The target was the STAS/SEC14 domain-containing protein from Chondromyces apiculatus.

Target sequence, possibly a single domain: MSGQVQIGRHLFAVEPPDVIRVVLHGDLSAEELRETLTFERILAAESGRVLLMLDASDLGHVGSEARKAINETTDIPFRGYAVYGASFHARLIFNMMILVRKLLMKGEEVPAIFCATEAEARRWIEARRVALDGGERIR

Starting nanobody, numbered sequentially along the chain: DVQLQASGGGSVQAGGSLRLSCVASQNIDDLLGMGWYRQVPGSQRERVALILPKSTLYAGSVEGRFTISRDNAKNSIYLQMNNLKPEDSAVYYCRAFAKNTYWGQGTQVTVSS

Co-folded model of the target and the binder:
């Protein structure tokens, strides 16, 4: 990995050129989320896009202030979300956050997958990158 | 606008040290973050180190050798570069992140073997 930092109990890793992997451990505060968003903005300015890969297998509570921080993401060029290991409850939270962002973006949708394993998420990310580089959409 | 003045470049032999400085025109507490980038002719600028309010990020090639720091009272960030190698030779740029992103003038670092 081309760089890694711990933010609270969470790990944030840059996987060049355009993947950001977050490994979640425990509760996610708004402050922690905002620092990760700042890194994502900086790295997106270099790559032009972000493919977000989330390990949610150890995610705890996501409070209302953290969920509202999705309103602060409209300037980040997300082009894919791959979430793995999420509980049913975590998937509902992430789907709600994705929906809210879509509405803020006037219906512009970012493809997402919820899957069981890191290997599945990586295959999806690679397929997504191929489609983006070829100008095609992933269905 | 944020104006940035970088300094401290020079020539050293391999194994040597240099300390780069970057002074910002506004209070760096108000910025989202700052960082150091470097460029060799014919290449894109590459990220060397970032400093945010609670965290730092280093390129793998410099981790353990370079240290980014800040001094809010002097409105400055620094890059301490130890155990320099010929491949560290580049023009080094300071960058600030706010609503927009801002660049300083480059300072040349040359490491001879």
């Amino acid at each position: 990995m081309s760089g890694q930092v711990q933010i609270g109990r969470h790990l944030f890793a840059v996987e060049p050129p355009d993947v950001i992997r977050v490994v979640l451990h425990g509760d996610l505060s708004a402050e922690e989320l905002r620092e990760t968003l700042t890194f994502e903005r900086i790295l997106a300015a270099e790559s032009g896009r972000v493919l977000l890969m989330l390990d949610a297998s150890d995610l705890g509570h996501v409070g209302s202030e953290a969920r509202k921080a999705i309103n602060e993401t409209t300037d980040i060029p997300f082009r894919g979300y791959a979430v793995y290991g999420a509980s049913f409850h975590a998937r509902l939270i992430f789907n709600m956050m994705i929906l809210v962002r879509k509405l803020l973006m006037k219906g512009e949708e970012v493809p997402a997958i919820f899957c069981a394993t890191e290997a599945e998420a990586r295959r999806w990310i690679e397929a997504r990158r191929v489609a983006l580089d070829g100008g095609e959409r992933i269905r | 606008d944020v104006q940035l003045q970088a300094s401290g470049g020079g020539s050293v032999q391999a194994g040597g040290s240099l300390r780069l400085s970057c002074v910002a025109s506004q209070n760096i507490d108000d910025l989202l973050g700052m960082g150091w980038y470097r460029q060799v002719p014919g290449s894109q600028r590459e990220r060397v180190a970032l400093i945010l309010p609670k965290s730092t990020l280093y390129a793998g090639s410099v981790e353990g050798r370079f240290t980014i720091s800040r001094d809010n009272a002097k409105n400055s960030i620094y890059l301490q570069m130890n155990n320099l190698k010929p491949e560290d030779s580049a023009v080094y740029y300071c960058r600030a992140f706010a609503k927009n992103t801002y660049w300083g003038q480059g300072t040349q670092v040359t490491v001879s073997s």

All the structures and binding outcomes that follow were computed, and none was measured.

The first variant was L50F/R95E. The nanobody's Leu50, in CDR2, had rested against Phe39 and Ile42 on a target helix, while its Arg95, in CDR3, had only grazed the target's Ala45 and Glu46. The pair was predicted to diminish binding sharply, and no reliable complex emerged. A glutamate near the target's Glu46 may have been repelled, or the phenyl ring may have crowded the helix. The starting design remained the running best.

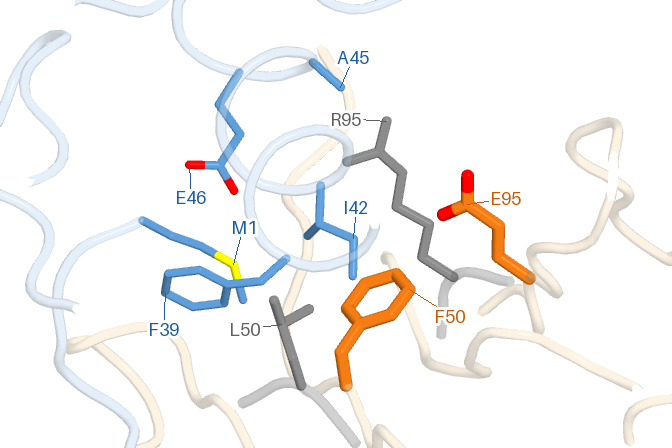
L50F/R95E near the target's Phe39, Ile42 and Glu46, with old side chains in gray, new ones in orange and target residues in blue. Throughout, dashed lines are the polar contacts of just the one model drawn; some don't hold up in repeat predictions, and the text doesn't count them.

Next came L52T/A98L. Leu52, in CDR2, had lain against the target's Glu35, Thr38 and Phe39, whereas Ala98, in CDR3, had no lasting contact. This variant was predicted to boost binding and became the running best. Thr52 kept only Phe39, and Leu98 stayed clear of the target. Elsewhere, the nanobody's Lys54 reached Glu35 and its Phe97 reached Ala45, while its Arg47 left Leu43 and its Leu57 left Gln4. A small polar residue may have suited the neighborhood of Glu35, though the two substitutions were not tested apart.

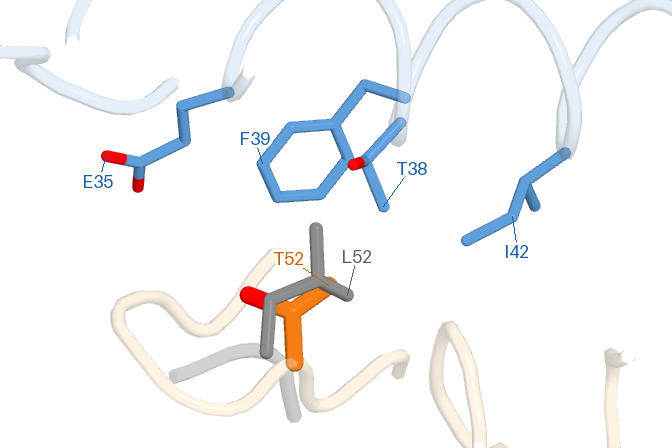
L52T with the target's Glu35, Thr38 and Phe39.

A59S/F97L changed Ala59, which brushed the target's Ser2, and Phe97, which sat on the target's Ile42 and Ala45. Binding was predicted to diminish, so the pair was dropped. Ser59 had no stable contact, and Leu97 touched Arg41 and Ile42. The nanobody's Lys54 gained the target's Glu31, and its Arg95 gained a salt bridge to Glu46 and a hydrogen bond to the Ile42 backbone. These additions did not explain the decline.

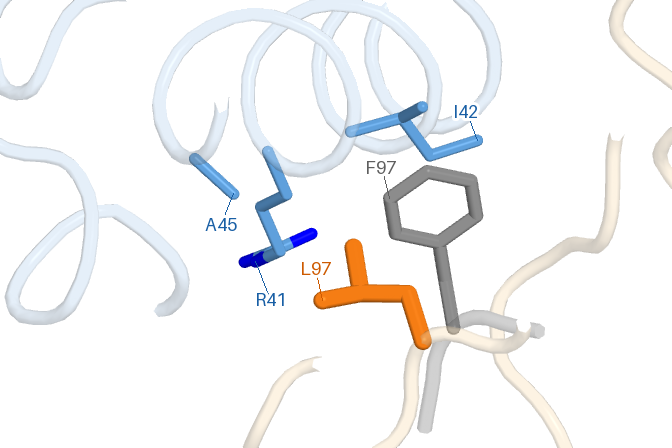
F97L with the target's Arg41, Ile42 and Ala45.

In T52D/L57M, both substitutions fell in CDR2, where Thr52 had touched the target's Phe39 and Leu57 had touched both Phe39 and Gly3. The pair was predicted to diminish binding greatly and was discarded. With no dependable pose, any reason was tentative, but aspartate would have brought a negative charge close to the target's Glu35.

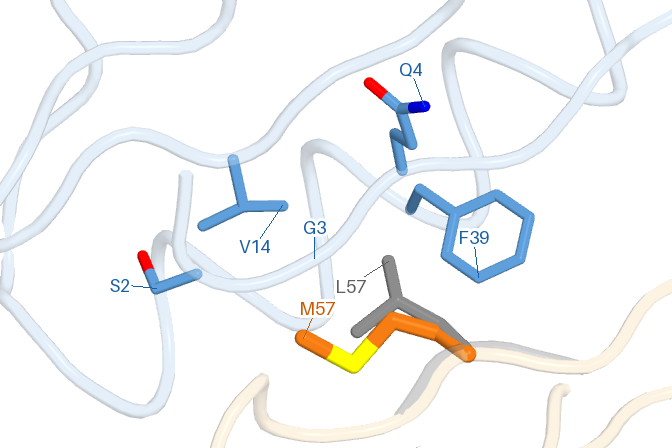
L57M, overlaid on the earlier design's pose, near the target's Gly3 and Phe39.

L57I/A59S again replaced Leu57, lying against the target's Gly3 and Phe39, and Ala59, at the fringe by the target's Ser2. It was predicted to diminish binding, and the running best stood. Ile57 kept both partners and added Val5, while Ser59 still skimmed Ser2, so the contacts gave no clear cause. A59S had now appeared in two setbacks, but never alone.

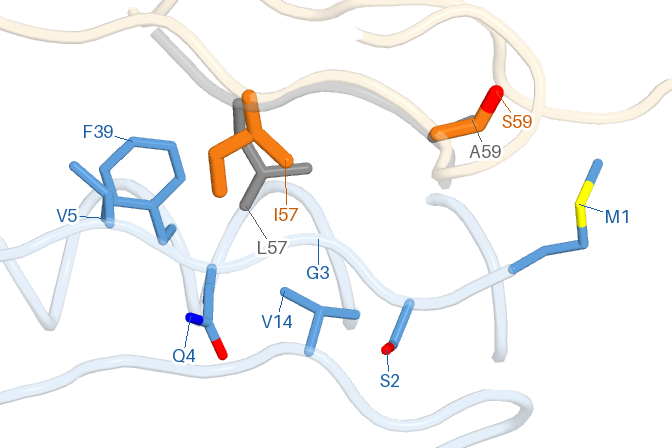
L57I/A59S with the target's Ser2, Gly3, Val5 and Phe39.

P53R/F97E replaced Pro53, a CDR2 residue without a persistent contact, and Phe97, still on the target's Ile42 and Ala45. A boost in binding was predicted, making this the running best. Arg53 found no partner, and Glu97 kept only Ile42. Around them, the nanobody's Thr52 formed a hydrogen bond to Glu35, its Arg47 regained Leu43, and its Arg95 bonded to the Ile42 backbone. Removing the ring may have let Arg95 settle against the helix. That bond had also appeared with A59S/F97L, however, so it was hardly the whole explanation, and neither substitution could take sole credit.

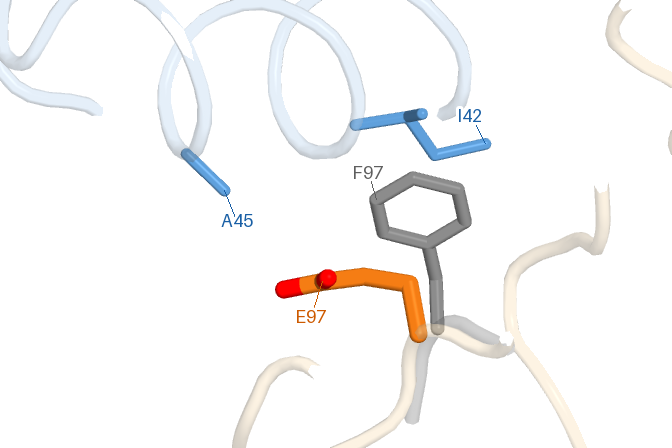
F97E with the target's Ile42 and Ala45.

A59V/R95D followed. Ala59 lightly touched the target's Ser2, while Arg95 by now lay along the target's Ile42, hydrogen-bonded to its backbone and formed a salt bridge with Glu46. The variant was predicted to diminish binding severely and was set aside. Val59 still grazed Ser2, but Asp95 had no lasting contact, and the nanobody's Arg47 lost Leu43. The likely cause was a short acid that could neither donate the hydrogen bond nor pair with Glu46.

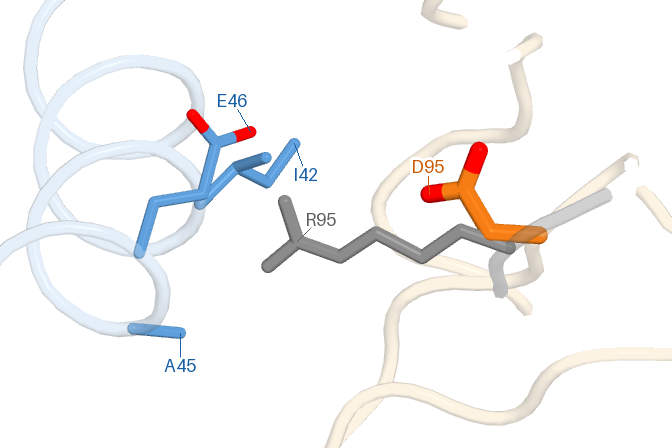
R95D with the target's Ile42, Ala45 and Glu46.

G33A/R95Y altered Gly33, a CDR1 residue just touching the target's Ile42, along with Arg95 and its links to Ile42 and Glu46. Here the prediction was greatly diminished binding, and neither substitution was kept. Ala33 skimmed Thr38 and Ile42, and Tyr95 leaned on Ile42 without either polar bond. The nanobody's Leu57 added Gln4 and Val5, but its Leu32 left Arg41, its Thr52 left Thr38 and its Glu97 left Ile42. Even a neutral replacement thus appeared a poor stand-in for arginine, although the added methyl at position 33 may have shared the blame.

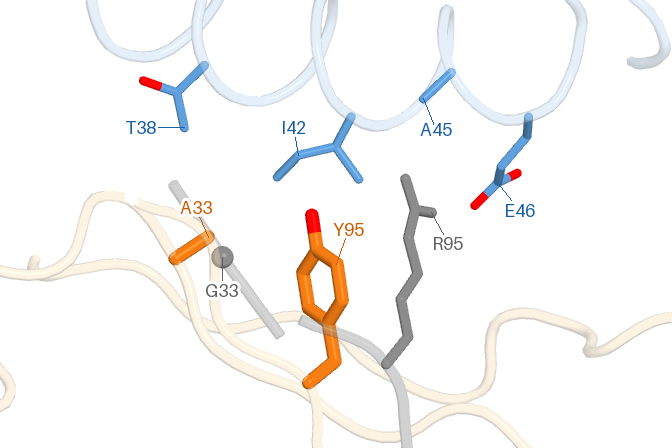
G33A/R95Y with the target's Thr38, Ile42 and Glu46.

In L32F/L57V, the outgoing residues were Leu32, in CDR1 against the target's Arg41, and Leu57, against the target's Gly3 and Phe39. Binding was predicted to diminish steeply, and the running best was unchanged. No trustworthy pose was obtained. Valine may have been too short to span its site, or phenylalanine too bulky beside Arg41.

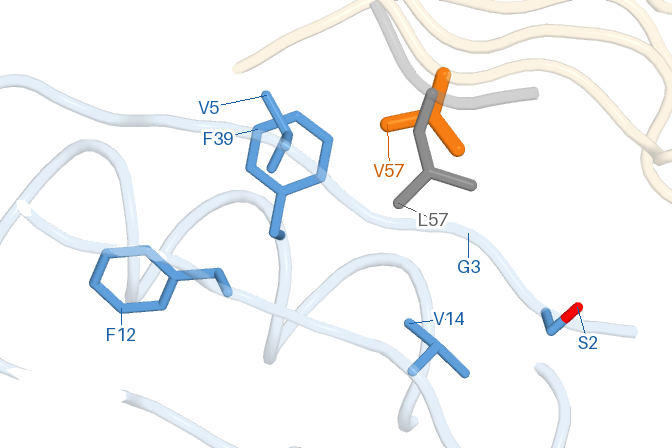
L57V near the target's Gly3, Val5 and Phe39.

E97W was a single substitution of the CDR3 glutamate resting on the target's Ile42. It was predicted to diminish binding strongly and was not retained. Trp97 still touched Ile42, but the nanobody's Arg95 lost both its packing there and its backbone hydrogen bond. The large ring probably displaced the arginine. That reading fitted the other residues tried at position 97, since the bond was present with leucine and glutamate and absent with phenylalanine.

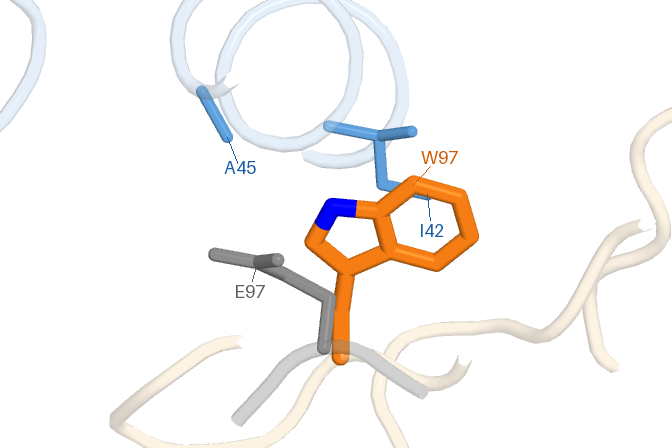
E97W with the target's Ile42 and Ala45.

T56A trimmed a CDR2 threonine that only brushed the target's Val5. The substitution was predicted to boost binding and joined the running best. Ala56 brushed Val5 in the same way, so the contacts did not account for the gain. Perhaps losing a branched side chain eased the shape of the loop.

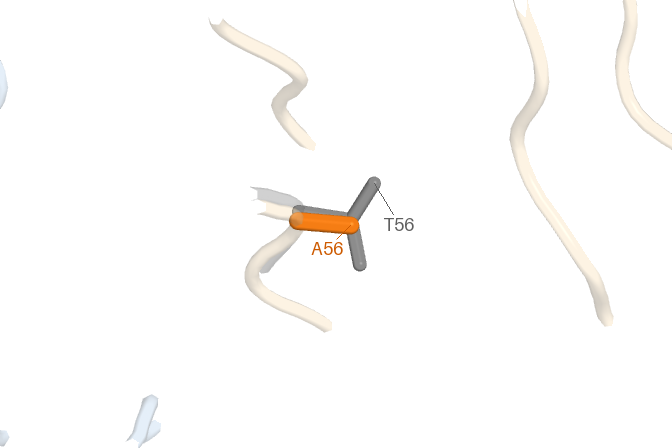
T56A, with no target residue near enough to be drawn.

G33A/S55F changed Gly33, at the edge of the target's Ile42, and Ser55, a CDR2 residue that hydrogen-bonded to the target's Glu35 and touched Phe39. This combination was predicted to diminish binding drastically and was abandoned. It yielded no credible complex. Phenylalanine lacked the hydroxyl to bond with Glu35 and may not have fitted the space, though Ala33 was again a possible contributor.

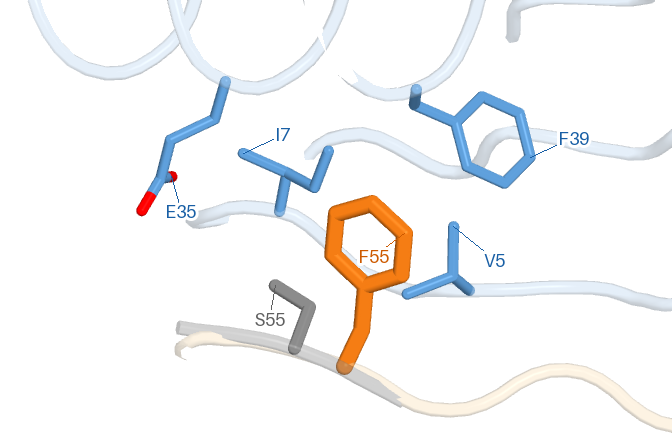
S55F near the target's Glu35 and Phe39.

G33N/L57Q also replaced Gly33 beside the target's Ile42, this time with Leu57, which now nestled among the target's Gly3, Val5, Phe12 and Phe39. Predicted binding was greatly diminished, leaving the running best in place. The pose was too uncertain to read, but both substitutions would have put polar amides against largely nonpolar surfaces, which was probably costly.

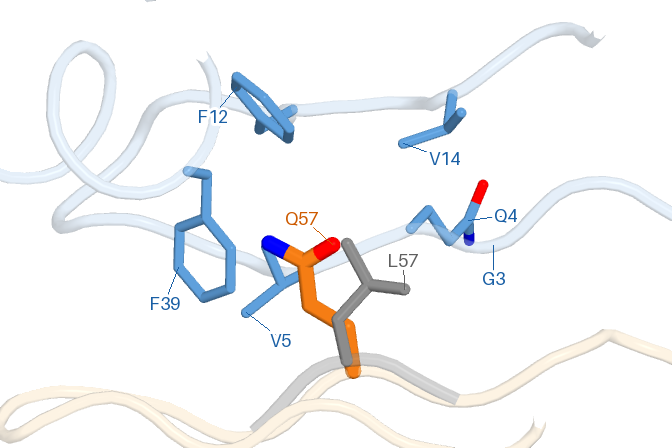
L57Q, superimposed on the earlier design's pose, near the target's Gly3, Val5, Phe12 and Phe39.

G33I/L57W put larger hydrophobic residues at the same two sites, the glycine by the target's Ile42 and the leucine among its Gly3, Val5, Phe12 and Phe39. The pair was predicted to diminish binding substantially and was not carried forward. Ile33 pressed on Thr38, Phe39 and Ile42. Trp57 hydrogen-bonded to the Gly3 backbone and touched Gly3, Gln4, Val5, Val14 and Phe39. Meanwhile, the nanobody's Leu32 lost Arg41, its Leu50 lost Leu43 and its Lys54 lost its packing on Glu35. The added bulk seemed to win local contacts by unseating the rest of the interface.

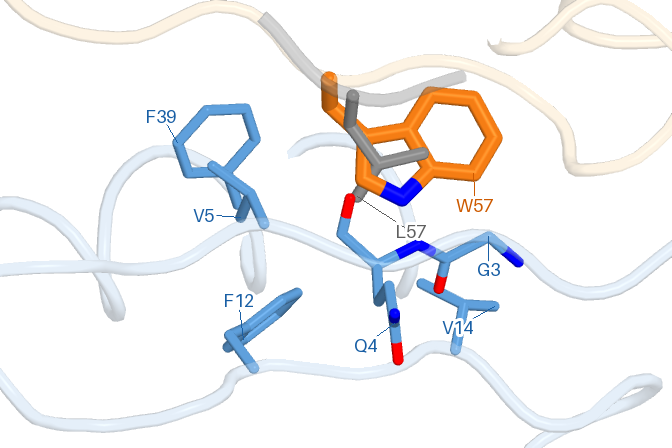
L57W with the target's Gly3, Gln4, Val5, Val14 and Phe39.

L50Y/Y58L replaced two CDR2 residues: Leu50, set against the target's Phe39, Ile42 and Leu43, and Tyr58, which skirted the target's Ser2, Gly3 and Gln4. It was predicted to diminish binding by a wide margin and was dropped. Leu58 made the same light contacts, but Tyr50 held only Ile42. The nanobody's Leu32, Arg47 and Lys54 also lost their packing on Arg41, Leu43 and Glu35, respectively. As with phenylalanine earlier, a ring at position 50 may have fitted the helix poorly, though neither was tried alone.

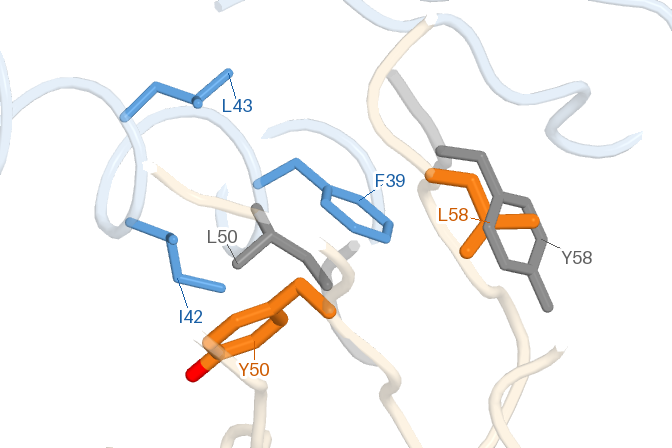
L50Y/Y58L with the target's Phe39, Ile42 and Leu43.

The best design overall carried L52T, P53R, T56A, F97E and A98L. It was predicted to boost binding greatly over the start, with a confidently modelled interface.

Final nanobody: DVQLQASGGGSVQAGGSLRLSCVASQNIDDLLGMGWYRQVPGSQRERVALITRKSALYAGSVEGRFTISRDNAKNSIYLQMNNLKPEDSAVYYCRAELKNTYWGQGTQVTVSS

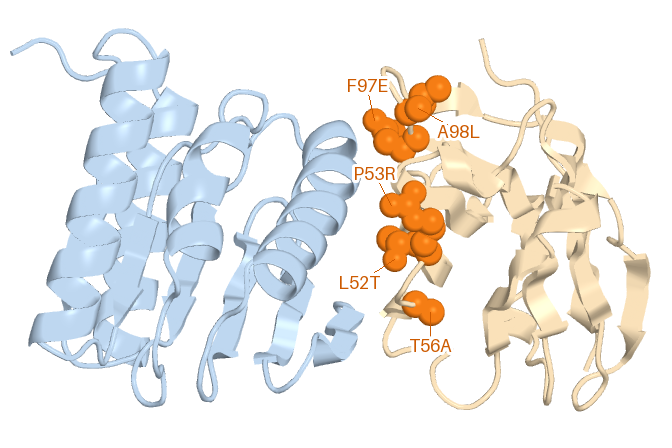
The whole final complex, with the target in pale blue, the nanobody in pale orange and side chains that differ from the start as orange spheres.

Taken together, the predictions favored a binder with medium-sized aliphatic side chains on the target's nonpolar patch: Leu50 on Phe39, Ile42 and Leu43, and Leu57 among Gly3, Val5, Phe12 and Phe39. Around that patch, they favored hydrogen-bond donors and positive charges facing the target's glutamates. The nanobody's Thr52 and Ser55 bonded to Glu35, its Lys54 paired with Glu31, and its Tyr37, Arg47 and Arg95 converged on Glu46, with Arg95 also holding the Ile42 backbone. At the edges, the nanobody's Leu32 rested on Arg41, and its Gly60 made a backbone hydrogen bond with Ser2.

The predictions also favored keeping glycine at binder position 33, alanine at 56 and a nonaromatic residue such as glutamate at 97. They disfavored acids at 52 or 95, rings at 50 or 55, and every replacement tried for Leu57 or Arg95, although only the preferences for Ala56 and against Trp97 rested on single substitutions. Above all, they discouraged bulk that gained contacts of its own while pushing neighboring residues off the target's helix.